User: The target is a DUF503 domain-containing protein.

Target sequence: MVIGVLQVELVVDGSTSLKDKRRVVKSLKDRLHREHQVSVAEVGMQDSMTTAVLGIVMAASDVKYAQGAMDKLVDKIMAGRGYYVQDHNLELLTGQ

Starting minibinder sequence: SLLEAIRGFIEVLESDIKNPTKKKVRQAHRAAVFSVHALKDAGGDEEREMMHELLATLRELRKAAEAAGLGEEAALIKQVEEVLEEILS

Predicted complex (target, then binder):
């Protein structure tokens, strides 16, 4: 069992309210959930009007598959519109 | 599924308890923060039961980290325990 954990810090373009930010973040979460076999949650900066931290997790049986799938996910998130990625951190947890 | 992923994470935590390092405890902290938010958002009975299991395991990790001289890292784990305790109260 391999657990891929991706944390992404997003800055929402032109956001002037929590509602503006939440709309963009929700759209991204819904898209990631539909197009990938991942779990997504907002894990930080919930009170910021412009910045959000998303956590994305997947379970896989193979490290190389998990690494490749998570790399593609990062590329997809980086290519998205309405926000920019300020930072990201990807980790694979294997229990050893 | 979410529960399957978090069960796998708990297994990783059990391994980290045996030989905690600064890197492993900091990684565990980030994954624990995700797990708490995801379980809370899902909101079901099974998710709440998983929160209890996660809390018990995090308490063990914190104690192991303290014993290993990783006080700053143990404080990070304590913060997640407090969030879980608030949710479960």
């Amino acid at each position: 069992m391999v657990i891929g954990v991706l944390q992404v810090e997003l800055v929402v373009d032109g956001s002037t309210s929590l509602k503006d930010k939440r709309r963009v973040v929700k759209s991204l979460k819904d898209r990631l959930h539909r197009e990938h076999q991942v779990s997504v949650a907002e894990v930080g900066m919930q009170d910021s009007m412009t910045t959000a931290v998303l956590g994305i997790v997947m379970a896989a049986s193979d490290v190389k598959y998990a690494q490749g799938a998570m790399d593609k996910l990062v590329d997809k998130i980086m290519a998205g519109r309405g926000y920019y990625v300020q930072d990201h951190n990807l980790e694979l947890l294997t229990g050893q | 599924s979410l529960l399957e992923a978090i069960r796998g994470f708990i297994e990783v935590l059990e391994s980290d308890i045996k030989n905690p390092t600064k890197k492993k405890v900091r990684q565990a902290h980030r994954a624990a923060v995700f797990s708490v938010h995801a379980l809370k958002d899902a909101g079901g009975d099974e998710e709440r039961e998983m929160m209890h299991e996660l809390l018990a395991t995090l308490r063990e990790l914190r104690k192991a980290a303290e014993a290993a001289g990783l006080g700053e890292e143990a404080a990070l784990i304590k913060q997640v325990e407090e969030v879980l305790e608030e949710i479960l109260s």

Expert: All structures and binding effects discussed here are inferred by computation, not measured.

User: In round 1, does the binder change E4D weaken or strengthen association with the target?

Expert: It is predicted to weaken it. Aspartate keeps the negative charge in helix 1 but is shorter and generally less suited to helices. Neither version has a reliable position on the target, so contacts cannot explain the result. The starting design stays.

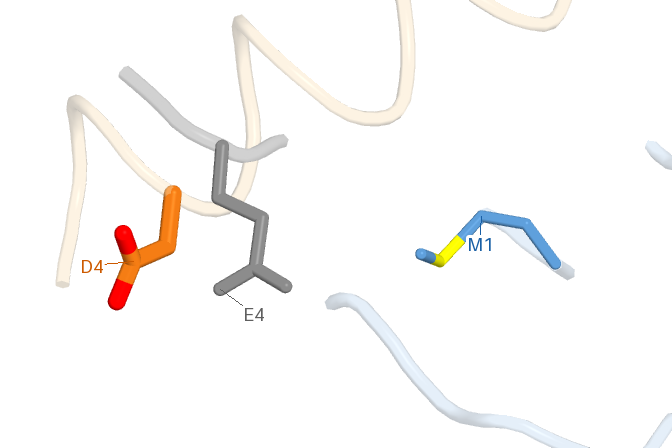
E4D is shown with target M1, with the old side chain gray, the new one orange and the target blue. In every panel, a dashed line is a polar contact in that particular model; the text goes by what most predictions agree on, which may be fewer bonds.

User: Round 2 pairs L2I with F34M. Is that affinity-enhancing, affinity-reducing or affinity-neutral?

Expert: Affinity-reducing, by prediction. Position 2 in helix 1 and position 34 in helix 2 both stay hydrophobic but change shape. There is still no dependable binding mode to interpret, and neither change is kept.

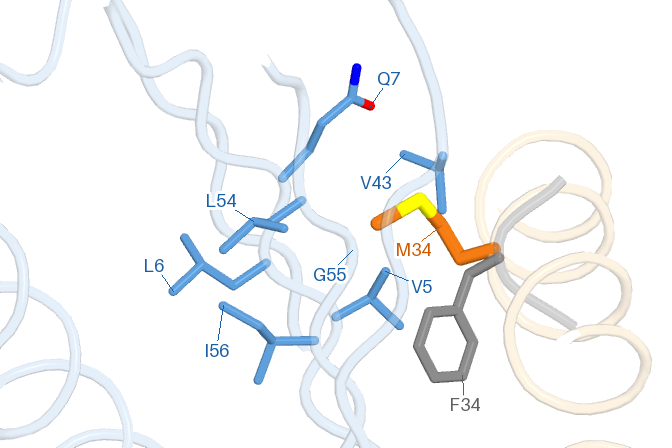
F34M is shown with target residues including V5, Q7, V43 and G55.

User: Is the R30Q variant of round 3 a weaker or stronger partner for the target?

Expert: Weaker, the prediction suggests. Glutamine removes a positive charge from helix 2, but with the binder's placement uncertain before and after, no particular contact can be blamed. R30 stays.

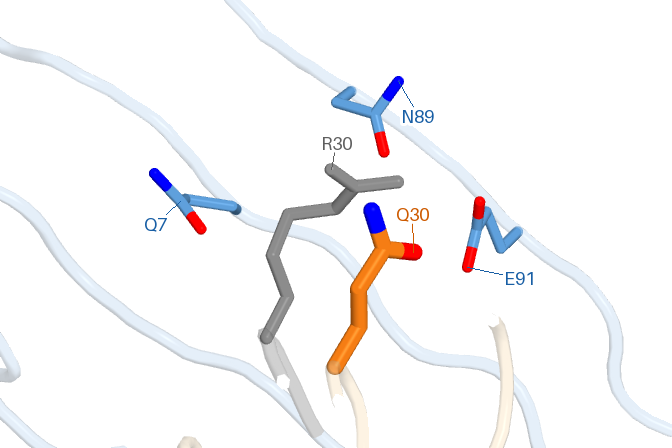
R30Q is shown with target Q7, N89 and E91.

User: Does A38I, in round 4, weaken or strengthen the association?

Expert: It strengthens the predicted association, and this becomes the best design so far. With alanine, the binder has no well-defined position. Now it has one, with I38 in helix 2 resting against the target's strand residues S39, V40, A41 and V57. The larger, branched side chain probably covers a mostly nonpolar patch that a methyl group cannot, giving the helix an anchor on the sheet.

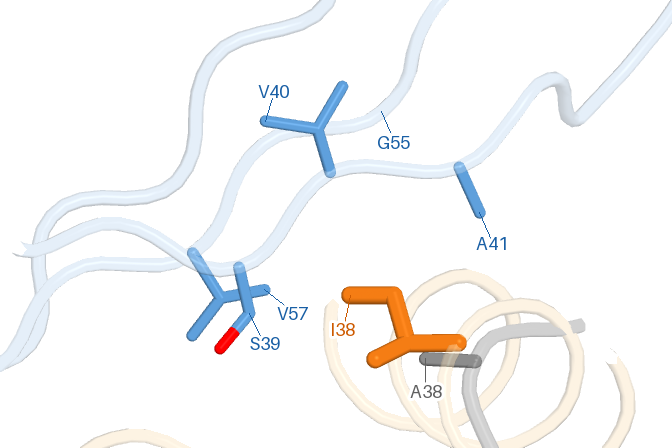
A38I is shown with target S39, V40, A41, G55 and V57.

User: How would you categorise the effect on affinity of round 5, K24S with H37D?

Expert: Strongly affinity-reducing, as computed. In the best design so far, binder K24 lies against target Q96 and hydrogen-bonds to its backbone, while binder H37 meets target V43. With both helix 2 residues replaced, the defined binding mode is lost. Serine may be too short to reach Q96, and aspartate may sit poorly against a valine, but their effects cannot be separated. Both are dropped.

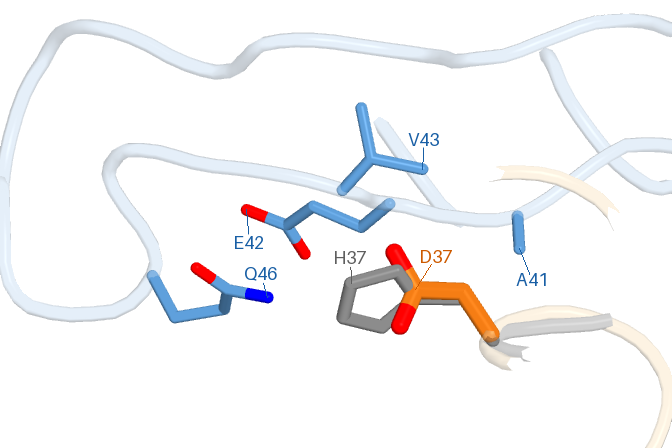
H37D is overlaid on the earlier design's pose, with target A41, E42, V43 and Q46.

User: Does A31V in round 6 make a weaker or stronger partner?

Expert: A much weaker one is predicted. Binder A31, in helix 2, sits against V5 on a target strand, and with valine the binder can no longer be placed reliably. The helix may pass too close to the sheet here to admit two more methyl groups. A31 stays.

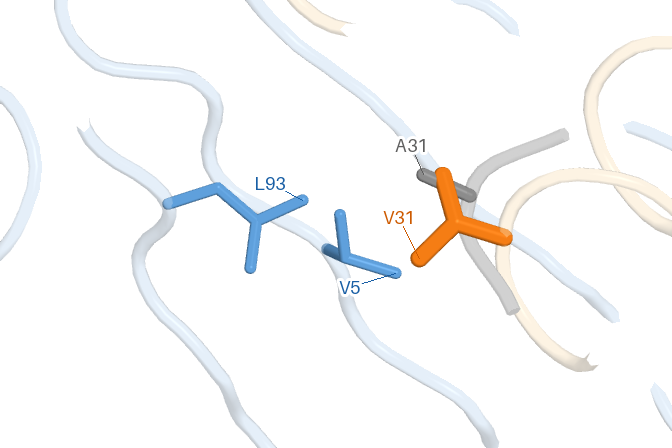
A31V is shown with target V5 and L93.

User: Round 7 tries F9Q. Does it weaken or strengthen the association?

Expert: It greatly weakens the modelled association. Binder F9 reaches from helix 1 to target I3 and L93, whereas the glutamine variant has no clear docking position. A polar amide is probably a poor substitute for an aromatic ring against these hydrophobic strand residues, so F9 remains.

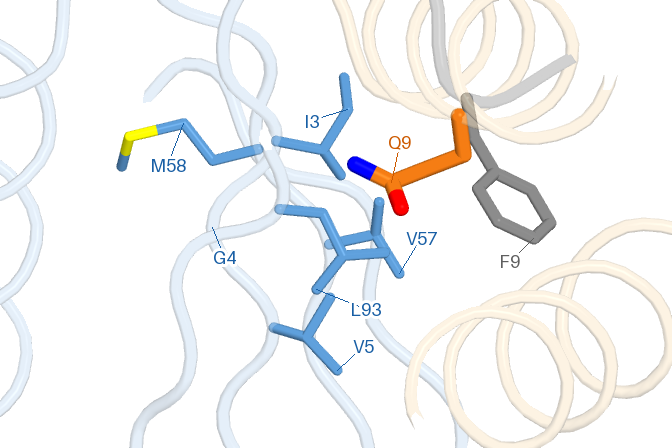
F9Q is overlaid on the earlier design's pose, with target residues including I3, V5, V57 and L93.

User: Is D41P in round 8 affinity-enhancing, affinity-reducing or affinity-neutral?

Expert: It is predicted to be sharply affinity-reducing. Binder D41 forms a salt bridge with K29 on a target helix, and with proline the binder's placement becomes uncertain. Proline removes the charge and may also distort helix 2, so the loss need not reflect the salt bridge alone. D41 stays.

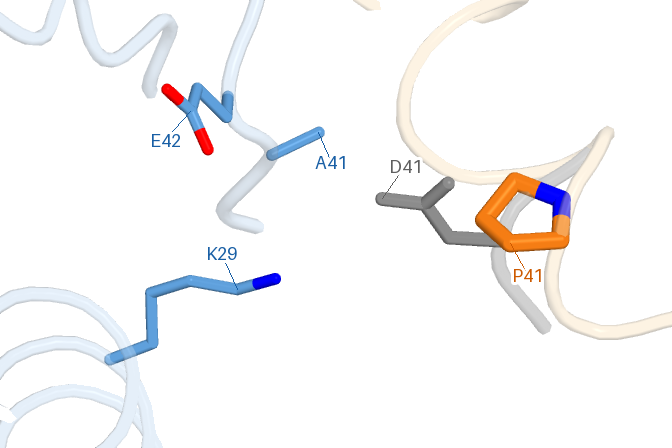
D41P is overlaid on the earlier design's pose, with target K29, A41 and E42.

User: Is the A31F variant in round 9 a weaker or stronger partner?

Expert: Far weaker, according to the prediction. A bulky ring replaces the methyl group that meets target V5, and again no trustworthy binding mode emerges. Together with A31V, this suggests that room matters more here than added hydrophobic surface. The best design so far still carries only A38I.

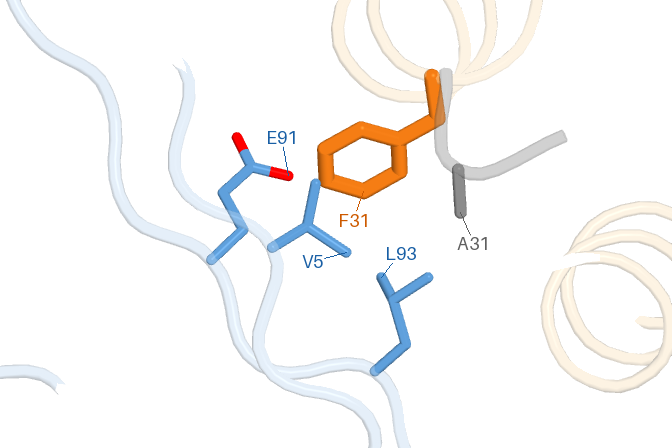
A31F is shown with target V5, E91 and L93.

User: Round 10 combines F34I and H37Y. Do they weaken or strengthen the association?

Expert: They greatly strengthen it in the prediction, and both are carried forward. Binder F34 touches target V5, Q7, V43, G55 and V57, while I34 settles on a single strand, at G55, I56 and V57. Binder Y37 meets target V43, as histidine does. Elsewhere, binder V12 gains contact with target T94, and binder L2 loses a backbone hydrogen bond to target S39.

Isoleucine may seat the helix better over the glycine, and tyrosine may cover the valine more fully, but neither change can be credited alone.

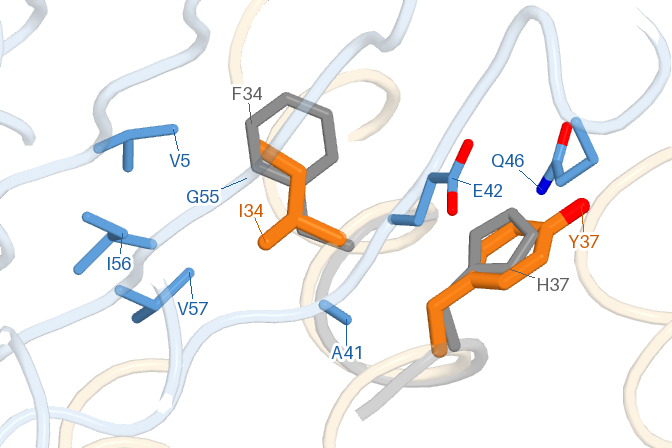
F34I and H37Y are shown with target residues including A41, E42, G55, I56 and V57.

User: Which affinity category fits S35F in round 11?

Expert: Affinity-enhancing, as modelled, so it joins the best design so far. Binder S35 in helix 2 only grazes target V57, whereas F35 rests on both I3 and V57. The ring plausibly fills a hydrophobic space that the small, polar serine leaves open.

Other contacts shift too. Binder V12 gains target L93, binder I38 picks up target V40, and binder Q27 hydrogen-bonds to target E91. Binder A5 loses target M58, and binder I34 loses target I56 and V57.

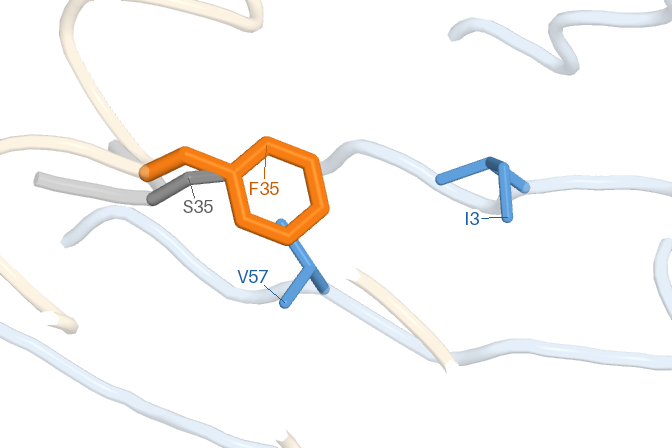
S35F is shown with target I3 and V57.

User: With V12H and I34Y in round 12, is the binder a weaker or stronger partner?

Expert: It is expected to be much weaker. In helix 1, H12 keeps valine's contact with target L93 but trades T94 for a hydrogen bond to the G95 backbone. Binder I34 touches only target G55, while Y34 adds V5, V43 and Q7, hydrogen-bonding to the last. Binder D41 also regains its salt bridge with target K29.

However, binder S15 loses its packing against target G95, and binder K24 and Q27 lose their hydrogen bonds to target Q96 and E91. Those losses near the target's C-terminus may outweigh the gains, though either change could be responsible. Neither is kept.

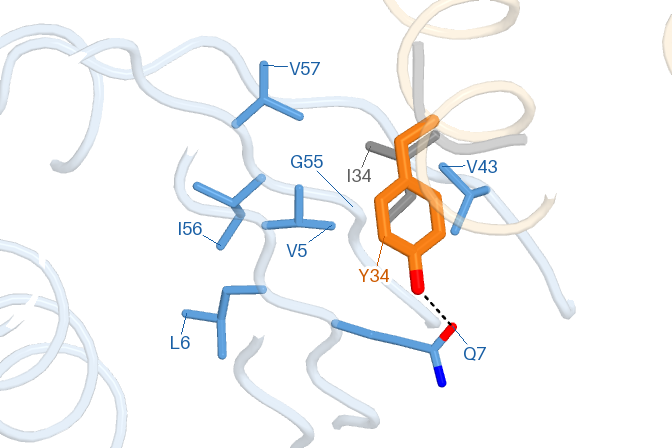
I34Y is shown with target residues including V5, Q7, V43 and G55.

User: Does A31Q weaken or strengthen the association in round 13?

Expert: It weakens the computed association. Q31 gives up alanine's contact with target V5, instead touching L93 and hydrogen-bonding to E91. Binder I34 and I38 gain target V5 and I56, respectively, but binder V12 loses target L93, and binder S15 loses both its packing and its hydrogen bond with target G95. As with valine and phenylalanine, a larger side chain seems to disturb a close fit. A31 stays.

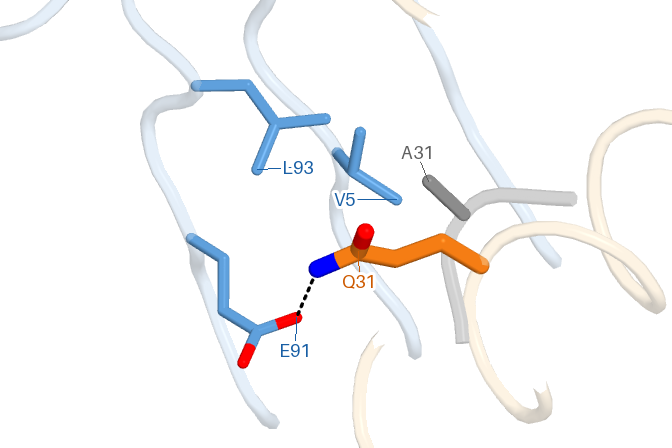
A31Q is shown with target V5, E91 and L93.

User: Categorise round 14, L2A with F35L: affinity-enhancing, affinity-reducing or affinity-neutral.

Expert: Affinity-reducing, the prediction indicates. Binder position 2 only brushes target S39 with either residue. L35 keeps target V57 but lacks phenylalanine's contact with I3. Binder I34 gains target V57, while binder I38 loses target V40. Leucine's shorter reach is a plausible cause, although L2A may contribute. Both changes are discarded.

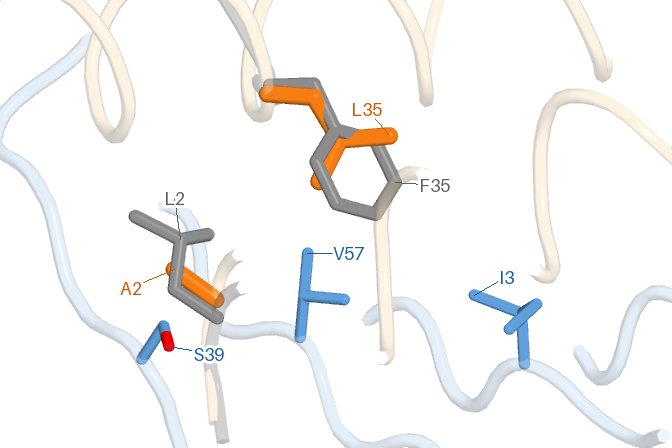
F35L and L2A are shown with target I3, S39 and V57.

User: Is the E4P variant of round 15 a weaker or stronger partner?

Expert: Apparently neither, as predicted binding is about the same. Glutamate and proline both make only glancing contact with target A59. Proline is often tolerated in the first turn of a helix, which may explain why it costs so little here. E4 is retained.

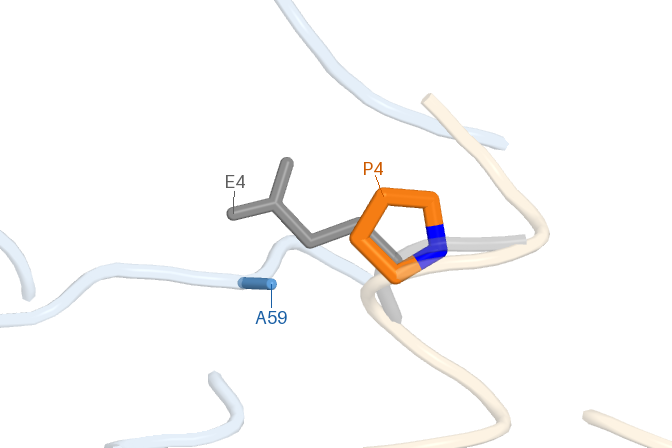
E4P is shown with target A59.

User: Round 16 tries E4K. Does it weaken or strengthen the association?

Expert: It is predicted to do neither. Where glutamate hardly reaches target A59, lysine lies against M1 and A59, and binder Q27 adds packing with target E91. Even reversing the charge makes little difference, suggesting that position 4 is peripheral in this binding mode. The change is not adopted.

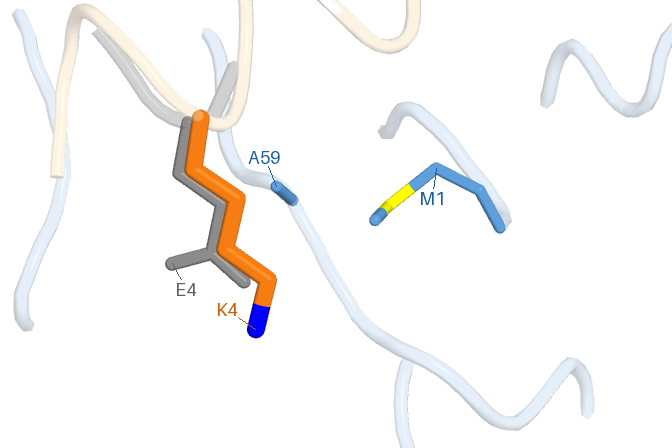
E4K is shown with target M1 and A59.

User: What is the affinity category for round 17, F9P with Y37M?

Expert: Strongly affinity-reducing, by prediction. Binder F9 and Y37 rest on target L93 and V43, respectively, and replacing both rings leaves no reliable docking arrangement. Proline within helix 1 could disrupt the backbone as well as the contact, and methionine could cover V43 less well. Their shares are unknown, and neither is kept.

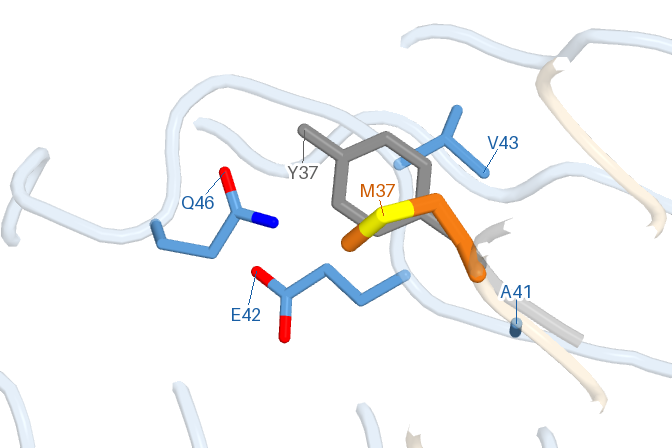
Y37M is overlaid on the earlier design's pose, with target A41, E42, V43 and Q46.

User: In round 18, does A5K give a weaker or stronger partner?

Expert: Neither, it appears from the modelling. Binder A5 in helix 1 only skims target I3, V57 and A59. Lysine extends across target V38, S39, V57, M58 and A59 and hydrogen-bonds to S39. The added contacts do not explain the unchanged result, though the cost of partly burying a flexible, charged side chain might offset them. A5 stays.

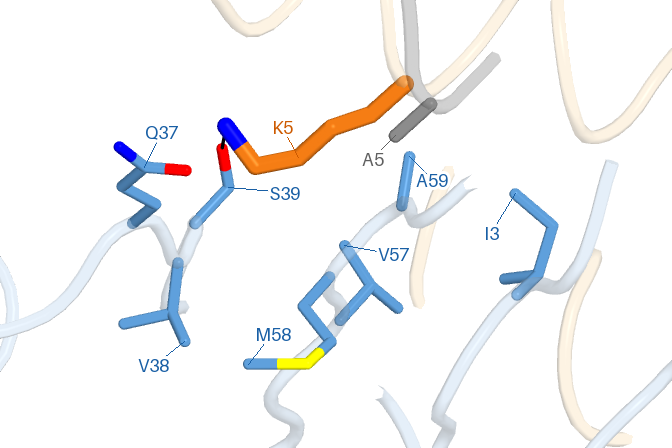
A5K is shown with target residues including V38, S39, V57, M58 and A59.

User: Does Y37I in round 19 weaken or strengthen the association?

Expert: It weakens the predicted association, so Y37 stays. Isoleucine keeps the contact with target V43 and adds A41, so no lost contact accounts for the decline. A flat ring may fit this surface better, or a beta-branched residue may suit this turn of helix 2 less well.

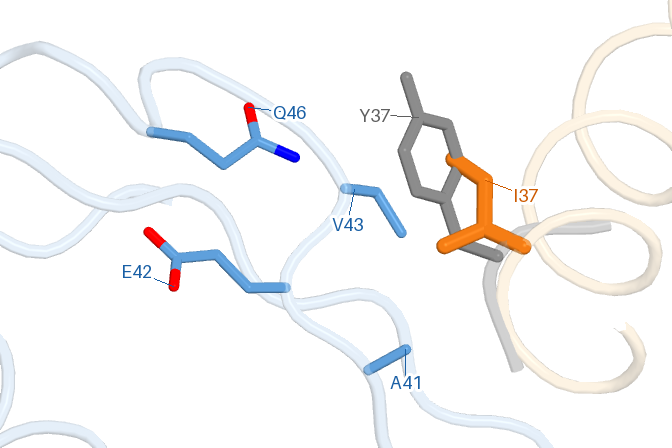
Y37I is shown with target A41, E42, V43 and Q46.

User: Which design is best overall?

Expert: The design from round 11, carrying F34I, S35F, H37Y and A38I, all in helix 2. It is predicted to bind far better than the starting design, with a confidently modelled interface.

Its sequence is: SLLEAIRGFIEVLESDIKNPTKKKVRQAHRAAVIFVYILKDAGGDEEREMMHELLATLRELRKAAEAAGLGEEAALIKQVEEVLEEILS

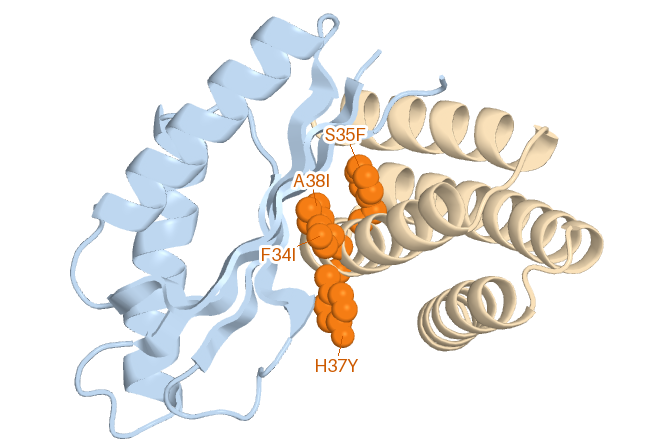
The whole final complex is shown with the target pale blue, the binder pale orange and the side chains that differ from the start as orange spheres.

User: What does this target want from a binder?

Expert: The predictions favor a hydrophobic helix face laid across the target's strands. The clearest evidence supports a branched aliphatic residue at binder position 38, against target S39, V40, A41 and V57, and an aromatic ring at 35, against I3 and V57. Binder I34 over target G55 and binder Y37 on target V43 are favored as a pair, with tyrosine preferred to isoleucine at 37. Position 31 does best as a small alanine against target V5, and position 9 as a hydrophobic phenylalanine against L93.

Around this core, binder V12 meets target L93 and T94. Binder S15 and K24 hydrogen-bond to the backbone of target G95 and Q96, while binder Q27 and R30 engage target E91 through a hydrogen bond and a salt bridge. These contacts seem worth preserving, though their individual contributions are unresolved.

The predictions argue against enlarging position 31, making position 9 polar, or placing proline at 41 and probably at 9. They offer little reward for extra contacts at positions 4 and 5, and they disfavor variants that gain new hydrogen bonds while losing existing contacts near the target's C-terminus.